Shaping a nanobody against a phage protein

The target is a phage protein, or possibly one domain of it: MKKNYRTAYNQLKKLGVTVYEDDDGFRISGEDNYPEVWADYYCEFGGTVLDDFGVNHKINDILEKQGLFAEWENTGVLGVAEL

The starting binder is a nanobody of 121 residues: QVQLVESGGGLVQAGGSLRLSCAASGFTFVELDFYWYRQAPGKEREWVAAISGRGGTTRYADSVKGRFTISRDNAKNTVYLQMNSLKPEDTAVYYCNVKPRSRDDEAHQYWGQGTQVTVSA

This is the structural model for those sequences.
Amino acid sequence: MKKNYRTAYNQLKKLGVTVYEDDDGFRISGEDNYPEVWADYYCEFGGTVLDDFGVNHKINDILEKQGLFAEWENTGVLGVAEL
Amino acid sequence: QVQLVESGGGLVQAGGSLRLSCAASGFTFVELDFYWYRQAPGKEREWVAAISGRGGTTRYADSVKGRFTISRDNAKNTVYLQMNSLKPEDTAVYYCNVKPRSRDDEAHQYWGQGTQVTVSA
């Protein structure tokens, strides 16, 4: 996993975000939204903590500082890719 | 039910402009988030731009910021990608993607067939 991915992964894990390593990066759970709402595909929770795409602003801030972004792969999984 | 048709691709000289369109049909119960991706020969598909359905929020890949603009026309159910100051490295097949956000629908992503953009030096 590249250094920028590792940095983002470690910071998200420290916040309590559920993350899964894979060969070249990691994925973020869209189903672990208690007690804090992190990523909600259907935008049913979270009020203003989620952006228009259903991703918590804290996640976006961490990813963007590393030149990364999150994108829904399915209703329960965010992928991570380079900007 | 959802159908996506991309158009507007073509051959253009570097520094030129093109406007891509993505016409969508079959969605009556969802606010749709639209995405543009591109794939160059021998490379992985990469994200280019996104526009949310709910707030009209736009996001761009760093490689296209300031040159590309995503927009939507809700009356025509069409999303556009205005591409200015084109570079040879923008050469790719451009794909439209939509993510329906309704629990009442299948939560699958939908893809168009793509439109070729070729930028000559």
């Amino acid at each position: 996993m590249k250094k920028n991915y590792r940095t983002a992964y470690n910071q998200l894990k420290k916040l309590g975000v559920t993350v899964y390593e894979d060969d070249d990066g990691f994925r973020i759970s869209g189903e672990d939204n208690y007690p804090e709402v992190w990523a909600d595909y259907y935008c049913e929770f979270g009020g203003t903590v989620l952006d228009d795409f259903g991703v918590n602003h804290k996640i976006n801030d961490i990813l963007e500082k590393q030149g990364l972004f999150a994108e829904w792969e399915n209703t329960g999984v965010l992928g991570v890719a380079e900007l | 039910q959802v159908q996506l048709v991309e158009s507007g691709g073509g051959l253009v000289q570097a520094g030129g402009s093109l406007r891509l369109s993505c016409a969508a049909s079959g969605f009556t119960f969802v606010e749709l988030d639209f995405y543009w991706y591109r794939q160059a020969p021998g490379k992985e598909r990469e994200w280019v731009a996104a526009i949310s359905g709910r707030g009209g929020t736009t996001r761009y890949a760093d490689s296209v910021k300031g040159r590309f603009t995503i927009s939507r026309d809700n009356a025509k159910n069409t999303v556009y990608l205005q591409m200015n100051s084109l570079k040879p490295e923008d050469t790719a097949v451009y794909y439209c993607n939509v993510k329906p956000r309704s629990r009442d629908d299948e939560a699958h992503q939908y893809w168009g067939q793509g439109t070729q953009v070729t930028v000559s030096a």

All structures and binding outcomes here are predictions from modelled interfaces, not measurements. Residues are numbered sequentially along each chain, without an antibody numbering scheme.

In the starting model, binder residues D33 and Y35 of CDR1 and A50, S52 and R59 of CDR2 gather around the target's F53. CDR2 also reaches the target's acidic D51, D52 and E64. From the framework, Y37 hydrogen-bonds to the target's E71, and W47 rests against its F69 and L83. CDR3 meets the target's loop from Y41 to E44 and its stretch from W72 to T75.

1. Q: How does R59->S + S102->A change predicted binding relative to the starting design? A: It erodes it greatly. In CDR2, R59 forms salt bridges with the target's D51 and E64 and lies against its F53, whereas S102 in CDR3 only grazes the target's Y42. The variant cannot be placed reliably on the target. Losing arginine's charge and reach is the likelier cause, though the pair does not separate the two substitutions. Neither is kept.

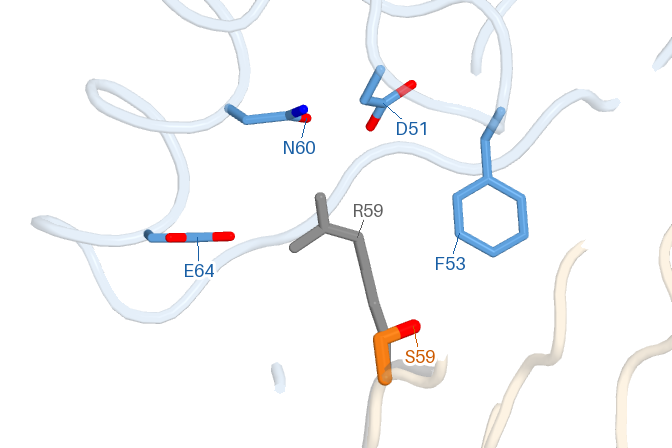
R59->S, overlaid on the earlier design's pose near target D51, F53, N60 and E64, with the old side chain gray, the new one orange and target residues blue. Here and below, any dashes link polar atoms that lie close in one sampled model; the text follows the consensus of the predictions, so the two can differ.

2. Q: The claim is that the A107->E variant is a better binder than the best design so far. Agree or disagree? A: Agree, it is predicted to bind better. The CDR3 alanine touches the target's T75, while the glutamate has no lasting partner. The gains lie elsewhere: binder K99 meets target Y41, R101 hydrogen-bonds to the backbone of target D52, and a backbone hydrogen bond to Y41 passes from binder P100 to H108. The benefit may therefore come from CDR3 settling differently. A107->E is carried forward.

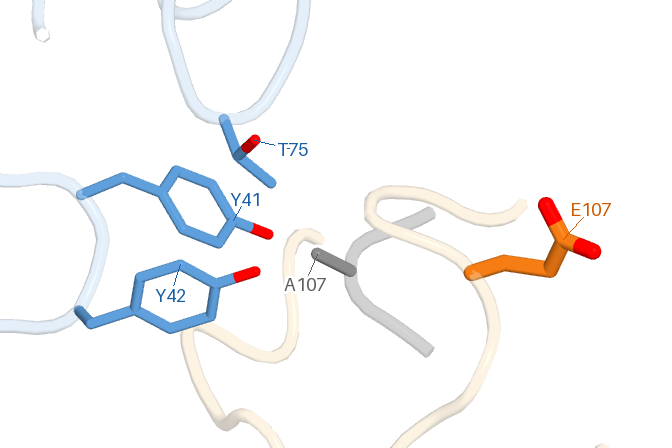
A107->E, shown with target Y41, Y42 and T75.

3. Q: Is it correct to say that the G56->S + R103->E variant outperforms the best design so far? A: Incorrect; it is predicted to underperform. In CDR3, R103 lies against the target's Y42 and forms a salt bridge with its E44. Glutamate holds neither contact and would plausibly be repelled by E44. The binder adopts a different pose, in which CDR2 position 56, formerly at the fringe of target D52, hydrogen-bonds to target E71. The charge reversal is a reasonable suspect but is not tested alone. Both substitutions are dropped.

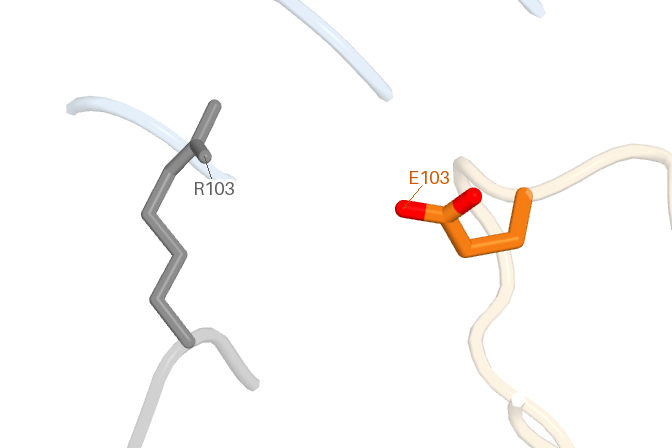
R103->E, with the old binder overlaid on the new pose and no target residue near enough to draw.

4. Q: Is the D33->G variant expected to bind better than, worse than or the same as the best design so far? A: Far worse. D33 in CDR1 sits against the target's F53, and with glycine there the model finds no dependable pose. Removing the side chain may leave a gap beside the aromatic ring or loosen the loop, although this contact alone hardly explains so large a loss. D33 stays.

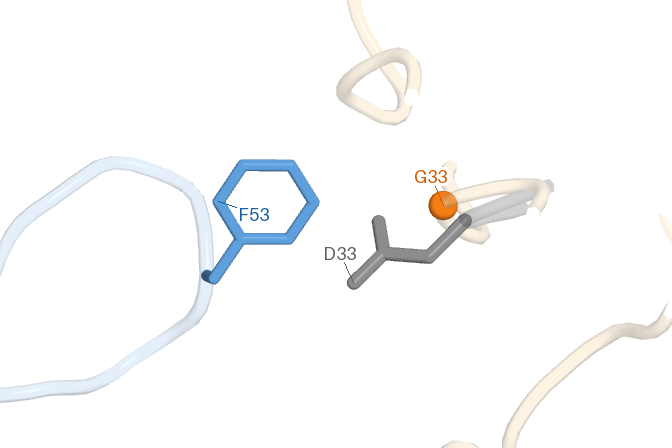
D33->G, overlaid on the earlier design's pose beside target F53.

5. Q: How does H108->R change predicted binding? A: It erodes binding. This CDR3 histidine hydrogen-bonds to the backbone of target E73 and touches N74 and T75. Arginine retains T75 and the backbone hydrogen bond to target Y41, and adds a hydrogen bond to Y42, but it gives up E73 and N74. A compact ring seems to fit this stretch better than a long, flexible chain, even one whose charge complements an acidic target. The substitution is set aside.

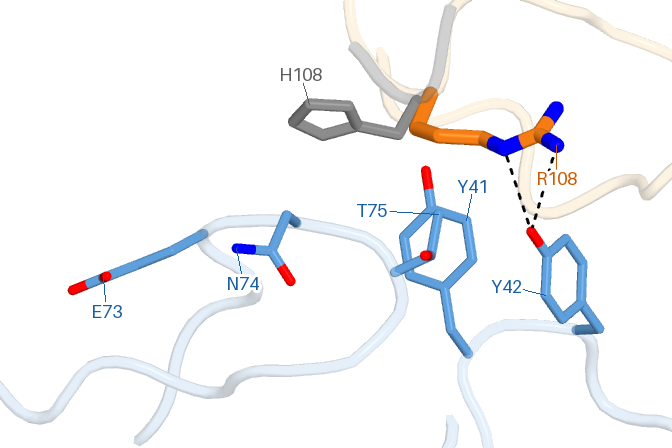
H108->R, shown with target Y41, Y42 and E73 to T75.

6. Q: Would you agree that the T57->R variant is a better binder than the best design so far? A: Disagree; it binds worse in the model. T57 in CDR2 hydrogen-bonds to the target's D52 and nestles against both D52 and F53. Arginine merely touches D52, with no salt bridge. Binder G55 gains a backbone hydrogen bond to D52, while K99 loses target Y41. The site appears to suit a small hydroxyl-bearing side chain more than a large one, and T57 remains.

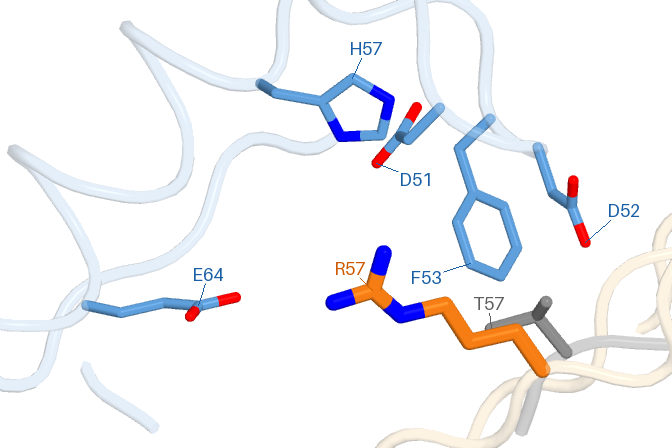
T57->R, shown with target D51, D52, F53, H57 and E64.

7. Q: Does the H108->F variant outperform the best design so far? A: Yes, it is predicted to outperform it. Phenylalanine cannot make histidine's hydrogen bond to the backbone of target E73, but the backbone bond to Y41 survives. The new ring lies against the target's Y41, W72, E73, N74 and T75. Together with the arginine result, this suggests that the position rewards broad contact from a ring more than side-chain hydrogen bonding. H108->F joins A107->E in the design.

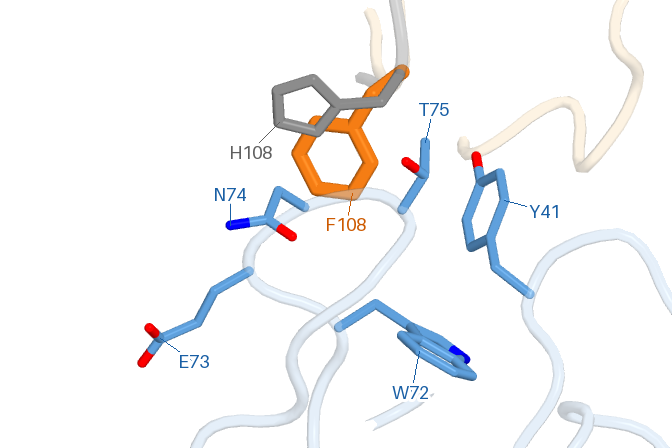
H108->F, shown with target Y41 and W72 to T75.

8. Q: Is predicted binding better, worse or the same with R101->Y? A: Much worse. R101 in CDR3 hydrogen-bonds to the backbone of target Y41 and D52 and rests against Y41 and F53, linking two target loops. Tyrosine only brushes Y41 and Y42. Other contacts go too: binder Y35 leaves target F53, K99 leaves Y41, and F108 loses its backbone bond to Y41. A stiff, uncharged ring probably cannot reach backbone oxygens as a flexible, positive side chain can. R101 is retained.

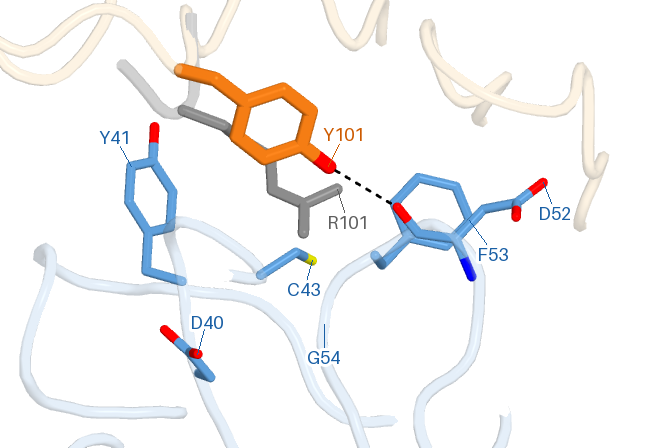
R101->Y, shown with target D40, Y41, C43 and D52 to G54.

9. Q: What does I51->V do to predicted binding? A: It leaves binding about as it is. Both isoleucine and valine at this CDR2 position make only glancing contact with the target's F53. Shortening a branched hydrophobic side chain by one carbon presumably matters little when it contributes so little to the interface. The design keeps I51.

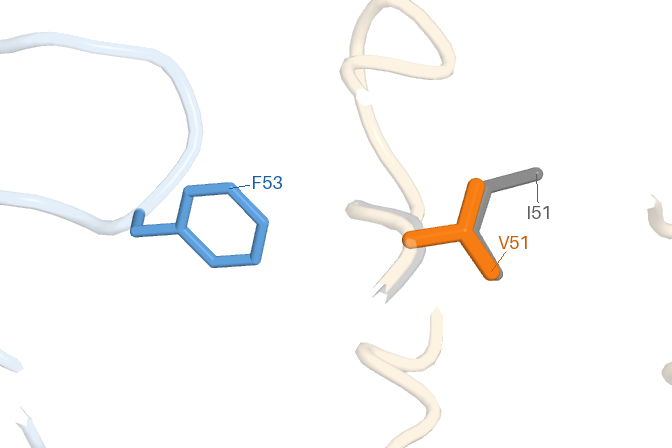
I51->V, shown with target F53.

10. Q: Suppose someone claims that the R54->I + G56->D variant binds better than the best design so far. Do you agree? A: Agree, the prediction is for better binding. CDR2 position 54 just skims the target's D52 before and after, and position 56 goes from skimming D52 to having no persistent contact. Meanwhile, binder R101 gains a hydrogen bond to the backbone of target D40 and a contact with C43. The effect looks indirect, and neither substitution can be credited alone. Both are carried forward.

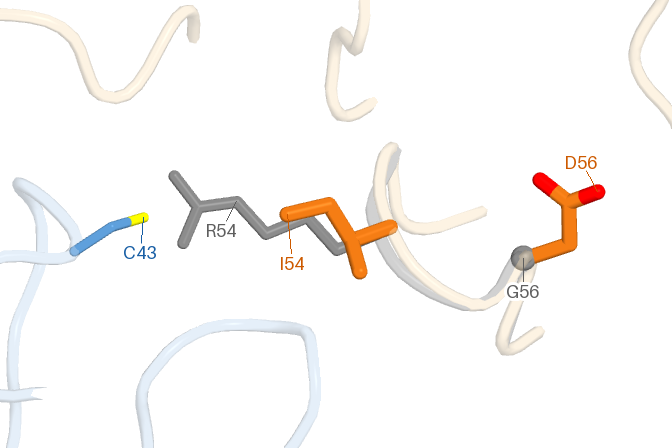
R54->I + G56->D, shown with target C43.

11. Q: Is it correct that the G55->N + R101->K variant outperforms the best design so far? A: Incorrect; predicted performance is on par. Lysine keeps its hold on target Y41 and the backbone of D52, but loses arginine's contacts with D40, C43 and F53. In CDR2, N55 and S52 gain hydrogen bonds to target D52, while T57 slips off F53. Gains may offset losses, or lysine may simply be an adequate substitute. Neither substitution is adopted.

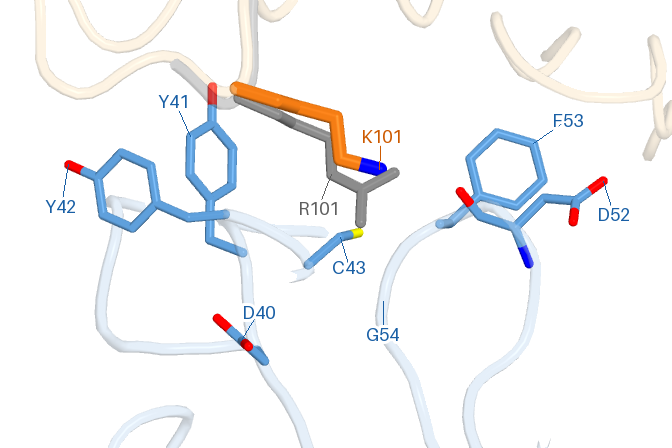
R101->K, shown with target D40 to C43 and D52 to G54.

12. Q: Is the T28->S + R101->K variant better, worse or the same for predicted binding? A: About the same. Position 28 in CDR1 has no regular contact with the target as either residue. K101 now keeps only its backbone hydrogen bond and contact with target Y41. Since lysine is tolerated alongside two different substitutions, a long, positive side chain seems to matter more than arginine's full set of hydrogen bonds. The best design so far is unchanged.

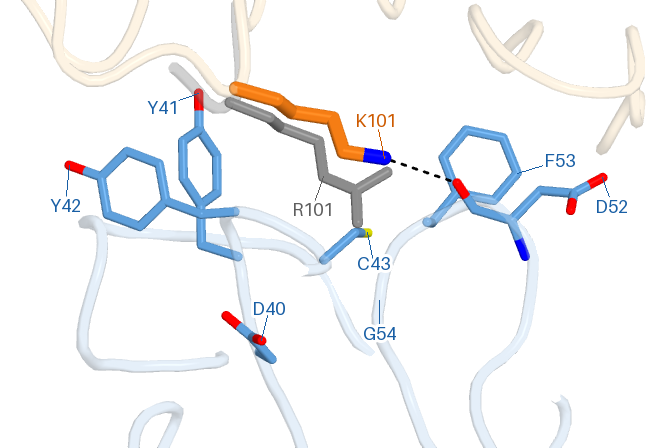
R101->K in this variant, shown with target D40 to C43 and D52 to G54.

13. Q: Briefly, how does R101->G change predicted binding? A: It erodes it severely. Glycine removes the side chain that spans the target's D40, Y41, C43, D52 and F53, and no trustworthy pose emerges. It may also make CDR3 floppier. With lysine tolerated and tyrosine not, the position appears to need length, flexibility and positive charge together. Arginine stays.

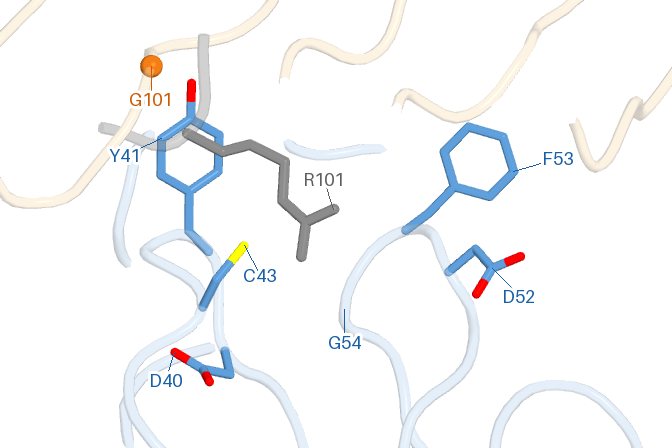
R101->G, overlaid on the earlier design's pose near target D40, Y41, C43 and D52 to G54.

14. Q: Agree or disagree: the R59->Y variant is a better binder than the best design so far? A: Disagree; it is predicted to bind far worse. In the current design, R59 forms a salt bridge with the target's D51 and leans on its F53. With tyrosine, the docking becomes uncertain. An aromatic ring could in principle pair with F53, but it cannot supply the charge for D51, which is probably what counts. The variant is discarded.

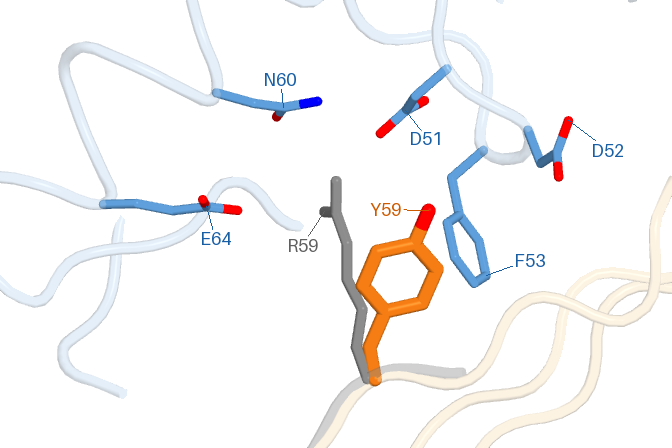
R59->Y, overlaid on the earlier design's pose near target D51 to F53, N60 and E64.

15. Q: Is it right to say that the D104->L variant outperforms the best design so far? A: No; the two are on par in the model. Neither aspartate nor leucine at this CDR3 position engages the target consistently, so the added hydrophobic surface seems to find no partner. Binder R101 loses its contacts with target D40 and C43 at no evident cost, suggesting that these are dispensable. D104 remains.

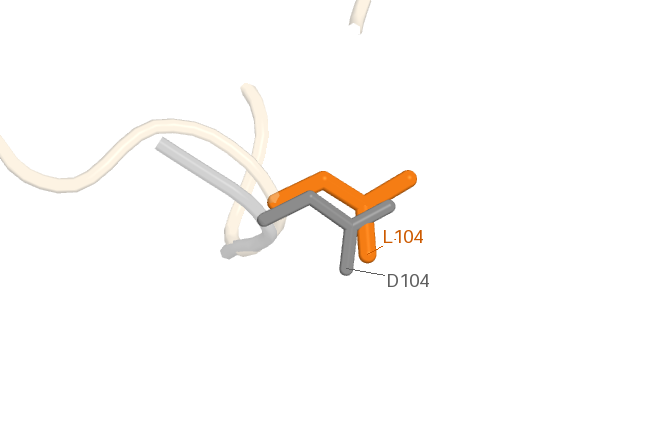
D104->L, with no target residue close enough to be drawn.

16. Q: Can you tell me whether R59->I makes predicted binding better, worse or the same? A: Far worse. Arginine's salt bridge to target D51 and its contact with F53 give way to a complex that cannot be modelled with confidence. Isoleucine is hydrophobic, but shorter and uncharged. Serine, in a paired substitution, and tyrosine fare similarly, which points to a need for positive charge within reach of D51. R59 is retained.

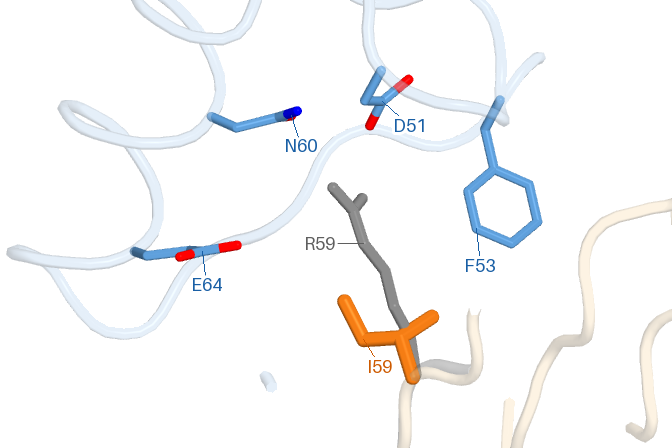
R59->I, overlaid on the earlier design's pose near target D51, F53, N60 and E64.

17. Q: How does T57->F affect predicted binding? A: It erodes binding sharply. Threonine fits against the target's D52 and F53 and hydrogen-bonds to D52, whereas the phenylalanine variant settles into no convincing pose. The ring lacks a hydroxyl and may crowd the target loop. Arginine also does worse here, so limited room is a plausible shared reason. T57 stays.

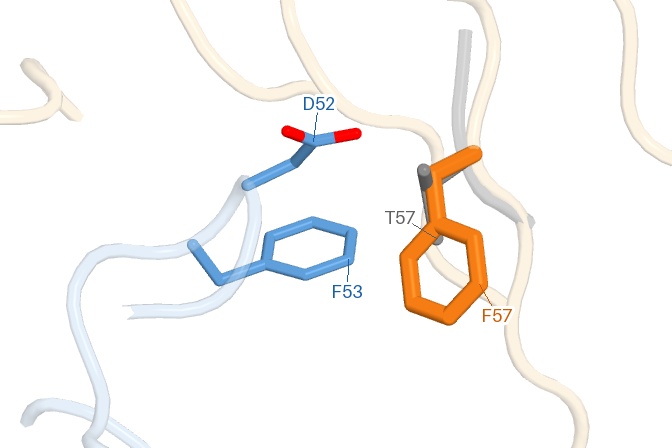
T57->F, overlaid on the earlier design's pose beside target D52 and F53.

The best design overall carries R54->I + G56->D + A107->E + H108->F. It is predicted to bind far better than the starting design, with moderate confidence in the modelled interface.

Its sequence is: QVQLVESGGGLVQAGGSLRLSCAASGFTFVELDFYWYRQAPGKEREWVAAISGIGDTTRYADSVKGRFTISRDNAKNTVYLQMNSLKPEDTAVYYCNVKPRSRDDEEFQYWGQGTQVTVSA

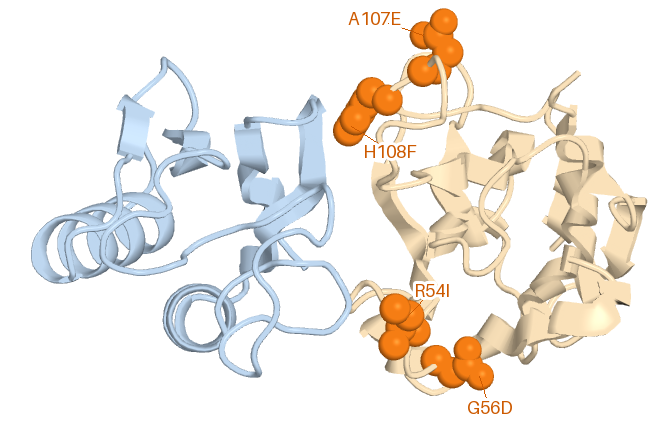
The whole final complex, with the target pale blue, the binder pale orange and the side chains that differ from the start as orange spheres.

What does this target want from a binder? The predictions favor long, positive side chains at two places: arginine at binder position 59, paired with target D51, and arginine or perhaps lysine at 101, against target Y41. They favor a small hydrogen-bonding threonine at 57 beside target D52 and F53, and phenylalanine at 108, spread across target Y41 and W72 to T75. Binder Y35, A50 and S52 also surround target F53, while framework Y37 and W47 meet target E71, F69 and L83, though no variant tests these residues.

At the margins, the predictions favor E107 and the I54 and D56 pair, apparently through indirect effects. They argue against uncharged replacements at 59 or 101, bulk at 57, arginine at 108, glycine at 33 and, less certainly, an acid at 103 facing target E44. Although the target surface is acidic, positive charge appears to help only where the side chain also fits.